# A minibinder meets a dehydratase subunit

Let's begin with a methionine. It sits on a helix near the end of our target, the dehydratase medium subunit from Clostridiaceae, and hydrophobic side chains from our 94-residue starting minibinder gather around it. From there the site runs back along the helix, across loops and onto neighbouring strands.

Here is the target: MKINYGNQQPAIHIYYSSLGITPSLFSQMLFGMEEESVPYLVQSQDEKSALKLGYLAAEDSSLGVGVGIGEDGTVILHYKKLKEDEPLFQIHLQRDMQKLRQLGANGARLVKGIPFKDLEEQESERDTQEESVTREDMALLVAKVLSKMKEIV

And here is the starting design: SRASILKGIATFITTAFLSFPDGAPVDDIVQVFQGNGLLEKRKEYFKKLARESDDSEEEKEDLLEKIDQIFAVIREELIDLQVEMERKRNRRRQ

Every structure and every verdict on binding here is a prediction about the interface, untested by experiment. In each round, a script mutates the current lead, meaning the best design so far, and we compare the two.

## Helix 4 and the tip of helix 1

Round 1 makes Gln82→Asn in the binder's helix 4, and the result is a better predicted binder. The shorter amide keeps the hydrogen bond to the backbone of target Ile114 and still lies against Phe116, but leaves Gly113. Binder Gln31, meanwhile, meets target Pro115. Perhaps the shorter reach lets this target loop settle more comfortably. Asn82 goes forward in the current lead.

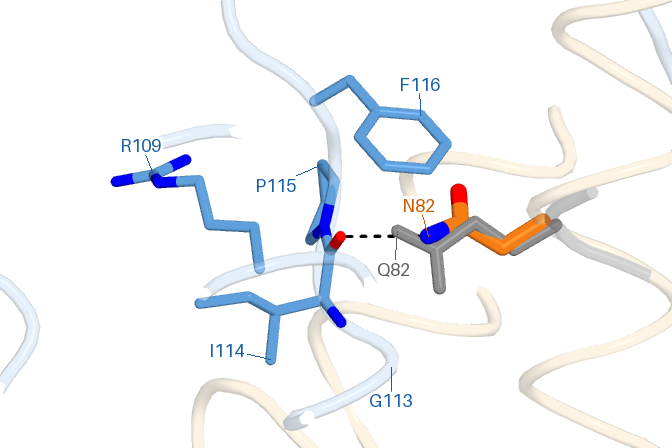
Gln82→Asn, with the old side chain in gray, the new one in orange, and target residues including Gly113, Ile114 and Phe116 in blue. Here and below, any dashes link polar atoms that lie close in one sampled model; some don't hold up in repeat predictions, and the text doesn't count them.

Round 2 tries Asn90→Ala, further along that helix, and comes out level by the score. Alanine cannot make asparagine's hydrogen bond to the backbone of target Leu88, while binder Pro25 gains a contact with target Glu130. That bond seems dispensable, but with nothing won, Asn90 stays.

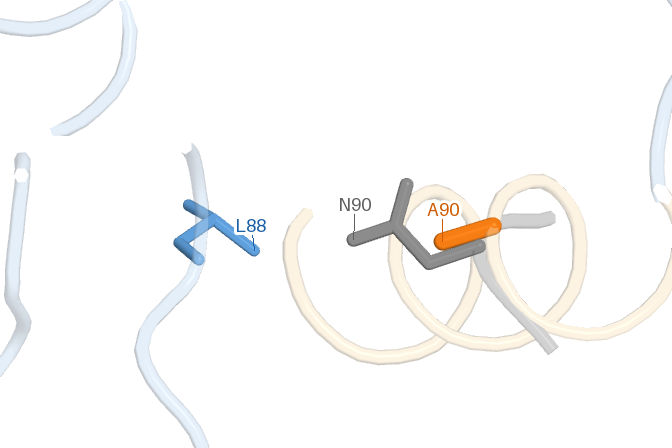
Asn90→Ala beside target Leu88.

In round 3, Ile79→Lys in helix 4 gives neither a better nor a poorer predicted binder. Lysine rests against target Tyr79, as isoleucine does, and also reaches Leu110. Its long hydrocarbon stem can plausibly stand in for isoleucine. We keep Ile79.

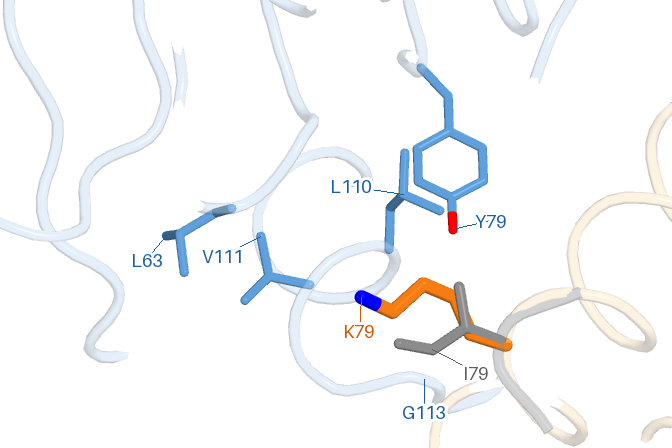
Ile79→Lys among target residues including Tyr79 and Leu110.

Round 4 takes us to the start of helix 1 for Ala3→Leu, and the score is essentially unmoved. Neither side chain has a lasting hold on the target, so the extra hydrophobic surface apparently has nothing to cover. The mutation is dropped.

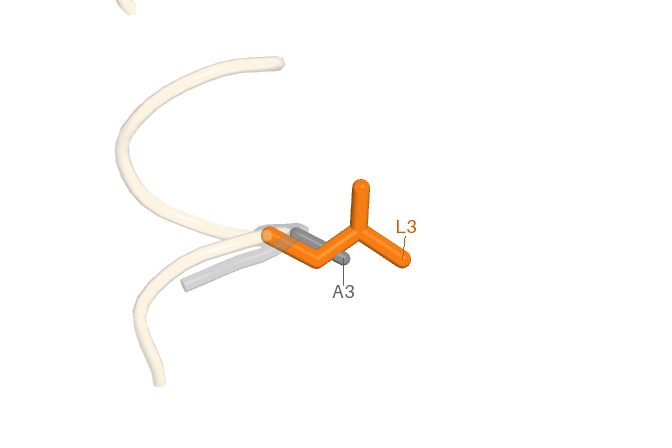
Ala3→Leu, with no target residue near enough to show.

Back on helix 4, round 5 tests Lys88→His, which ties with the current lead. Both residues lean on target Glu131. Histidine is mostly neutral, so a full positive charge here appears unnecessary. Lys88 remains.

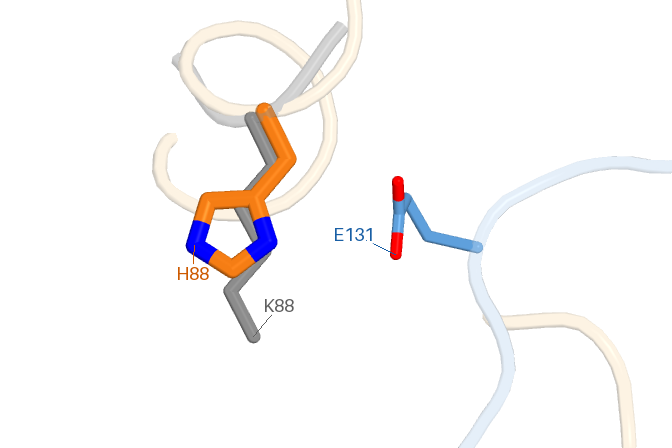
Lys88→His next to target Glu131.

## The binder's loop and the target's terminal helix

Round 6 pairs Thr11→Glu in helix 1 with Ala24→Thr in the following loop, and the pair is superior by the score. Position 11 makes no persistent contact before or after. Position 24 keeps its backbone-to-backbone hydrogen bond with target Val133.

Elsewhere, binder Arg89 gains a salt bridge to target Asp118, while binder Asp22 loses its packing against target Arg135, and binder Ile29 leaves target Val133 and Met138. These shifts offer no clear explanation, and we cannot credit either mutation alone. Both join the current lead.

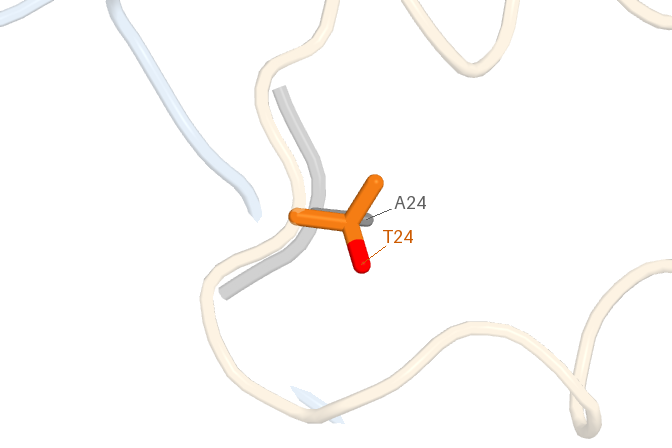
Ala24→Thr, with no target residue close enough to be drawn.

With Gln69→Glu in helix 4, round 7 yields a comparable predicted binder. The two side chains are nearly the same shape, and each sits against target Ile152, which may be all this position needs. Binder Ile29 regains target Met138, and binder Arg89 loses its salt bridge. We stay with Gln69.

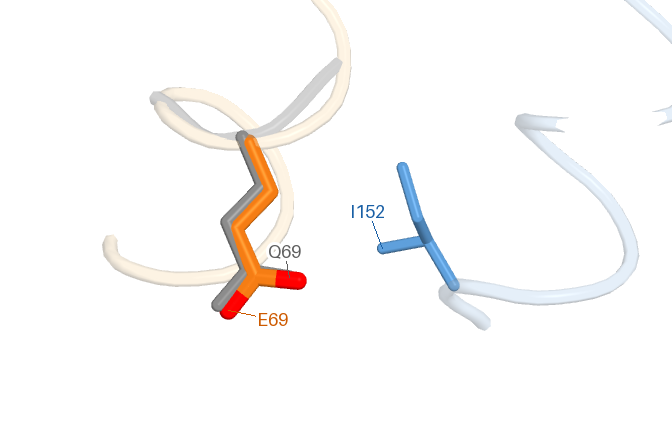
Gln69→Glu alongside target Ile152.

Round 8 combines Ile13→Leu and Phe17→Asp in helix 1, making a poorer predicted binder. Leucine preserves the contacts with target Val145 and Leu146. At position 17, phenylalanine covers target Met138, Leu141 and Val142, whereas aspartate retains only Met138 and adds a hydrogen bond to the backbone of Ala139. Binder Leu18 also loses its hold on target Arg135 and Met138, and binder Ala10 leaves target Met149, although some packing appears elsewhere.

The likely trouble is a small, charged group replacing a ring on a hydrophobic surface, though the mutations are not tested separately. Neither is kept.

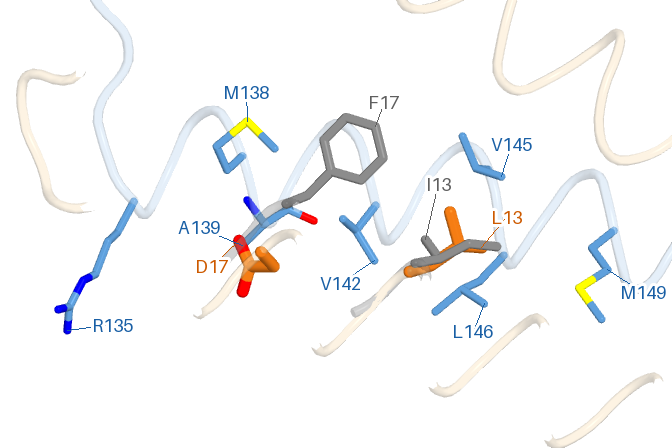
Ile13→Leu and Phe17→Asp facing target residues including Met138, Ala139, Val142, Val145 and Leu146.

Round 9 brings Gly23→Met in the loop and Val73→Trp in helix 4. By the score, this design is inferior. Methionine keeps glycine's backbone bond to target Val133, adds a hydrogen bond to Ser132, and touches Ser132 and Thr134. Tryptophan keeps valine's contact with target Lys148 and extends to Ile152.

Locally that looks like progress, but watch helix 1: binder Leu6 and Ala10 come off target Met149, and binder Ile13 comes off target Val145. The added bulk, at either site or both, may be levering that helix away. The current lead stands.

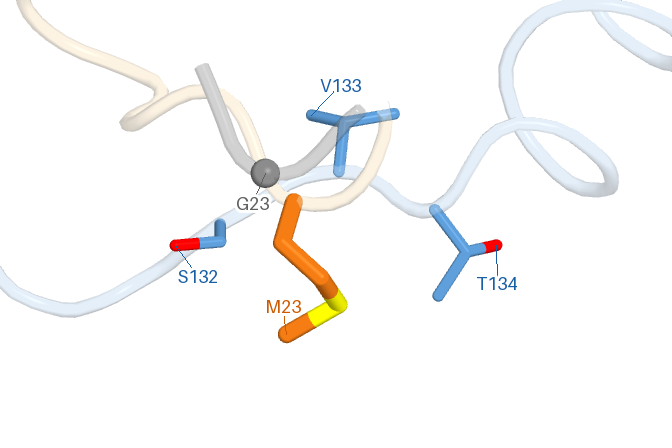
Gly23→Met beside target Ser132, Val133 and Thr134.

## Helix 4 against the target's strands and loops

Round 10 returns to position 90 with Asn90→Gln, and we get a better predicted binder. Glutamine makes the same hydrogen bond to the backbone of target Leu88. Binder Arg87 now also rests on that leucine, while binder Arg89 loses its bridge to target Asp118.

Remember that alanine does about as well as asparagine here, so simply having the bond is unlikely to be the explanation. The longer side chain may allow it in a more favorable geometry. Gln90 is carried forward.

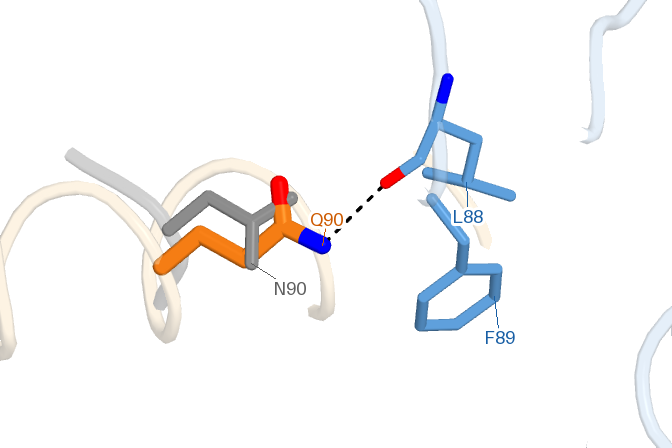
Asn90→Gln with target Leu88 and Phe89.

Arg75→Ser, in round 11, proves superior by the score. Arginine donates a hydrogen bond to the backbone of target Val111, whereas serine finds no regular partner. Binder Gln34 also loses its bond to the backbone of target Lys112, and binder Arg92 gains one to target Gln129. The contacts don't readily account for the improvement. Possibly, confining a long, charged side chain costs more than its bond repays. Ser75 enters the current lead.

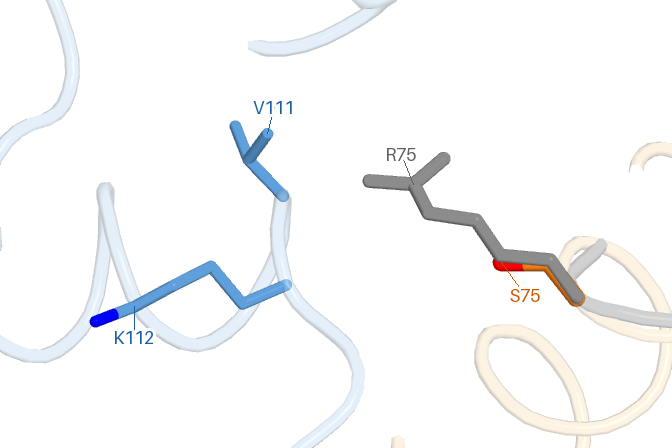
Arg75→Ser near target Val111 and Lys112.

Round 12 couples Asp27→Ser in helix 2 with Ile74→Met in helix 4, and predicted binding is much the same. Serine stays against target Pro115 and hydrogen-bonds to Glu130. Methionine settles onto target Val145, which isoleucine only grazes. However, binder Glu77 trades that valine for target Leu141, and binder Arg92 and Arg93 each give up an interaction. Gains and losses may cancel, and neither mutation is adopted.

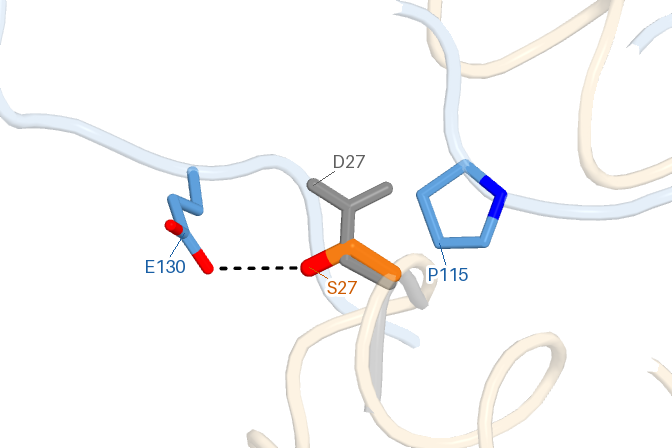
Asp27→Ser with target Pro115 and Glu130.

In round 13, helix 4 receives Met85→Phe and Arg87→Val, which together make a better predicted binder. Where methionine meets only target Glu131, the ring spreads across Glu131, Ser132 and Val133. Valine gives up arginine's salt bridge and hydrogen bond to target Glu86, and merely brushes Leu82 and Leu88.

Binder Gly23 also gains a backbone hydrogen bond with target Ser132, and binder Val26 shifts from that serine to target Val133. A snugger fit around this target loop is a reasonable reading, but we cannot divide the credit. Both mutations go forward.

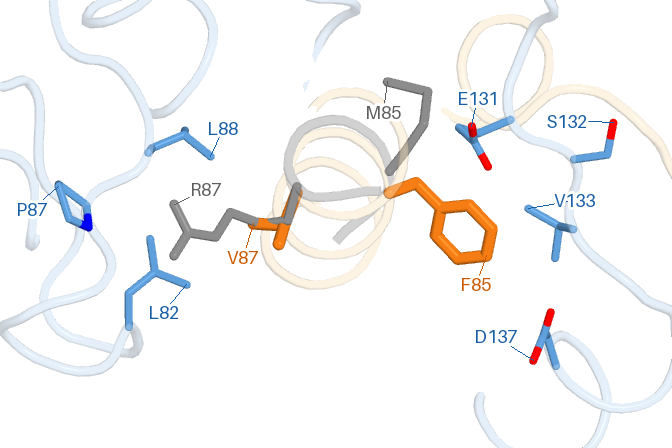
Met85→Phe and Arg87→Val with target residues including Leu82, Leu88, Glu131, Ser132 and Val133.

## The contact faces of helices 1 and 2

Round 14 puts Ala10→Lys into helix 1, for a draw by the score. Lysine retains alanine's contact with target Met149 and adds Leu146, presumably through its hydrocarbon stem. Among other shifts, binder Glu77 loses its salt bridge to target Lys144, which may offset any gain. Ala10 stays.

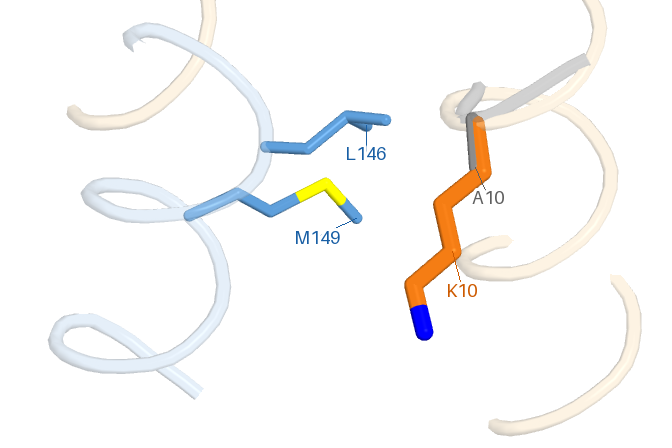
Ala10→Lys against target Leu146 and Met149.

Round 15 tries Leu6→Met in helix 1 and Val30→Met in helix 2, producing an equivalent predicted binder. Position 6 still touches target Met149 and Val153. Position 30 still touches target Ile114 and Pro115, and adds Gly113, while a few contacts fade elsewhere, including binder Gln31 on target Pro115. One hydrophobic side chain seems to serve about as well as another, and the current lead is unchanged.

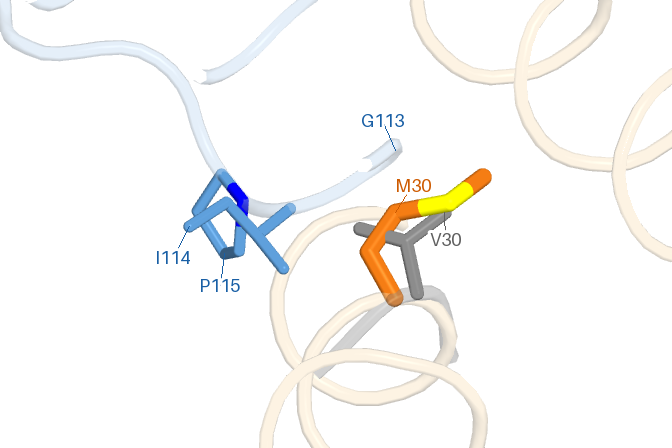
Val30→Met by target Gly113, Ile114 and Pro115.

## The interface as a whole

The overall best is the design from round 13, a far better predicted binder than the start. It carries Thr11→Glu, Ala24→Thr, Arg75→Ser, Gln82→Asn, Met85→Phe, Arg87→Val and Asn90→Gln.

Here is its sequence: SRASILKGIAEFITTAFLSFPDGTPVDDIVQVFQGNGLLEKRKEYFKKLARESDDSEEEKEDLLEKIDQIFAVISEELIDLNVEFEVKRQRRRQ

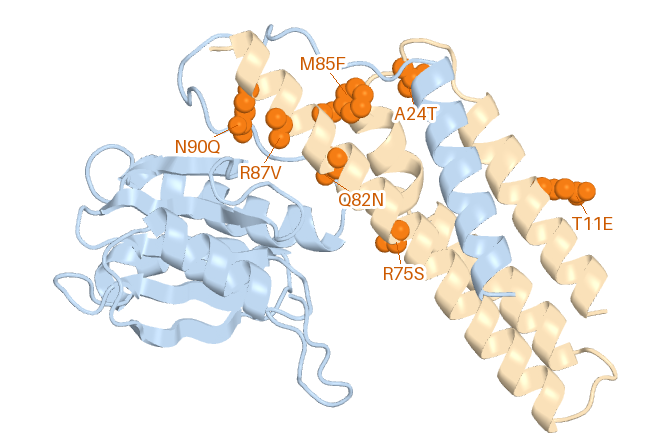
The final complex, with the target in pale blue, the binder in pale orange, and side chains that differ from the start as orange spheres.

So what does this target want? Along its terminal helix, from Met138 through Met149 to Ile152, the predictions favor a hydrophobic face, supplied by binder Leu6, Ile9, Ala10, Ile13, Phe17, Leu18, Ile70 and Val73. Acidic residues complement the lysines: binder Glu77 pairs with target Lys144 and Lys148, and binder Glu76 and Asp80 with target Lys81, although no round tests these directly.

Along the target loop from Glu131 to Val133, the favored design pairs backbones through binder positions 23, 24 and 26, with an aromatic ring at 85, introduced alongside valine at 87. Elsewhere on helix 4, length seems to matter. The predictions prefer the shorter amide at binder 82 for the backbone of target Ile114, the longer amide at binder 90 for that of target Leu88, and serine over arginine at binder 75.

The paired mutations that score lower suggest what to avoid: a charge in place of binder Phe17, and added bulk at binder 23 and 73 together. The predictions favor keeping helix 1 seated on the target over collecting new contacts at its expense.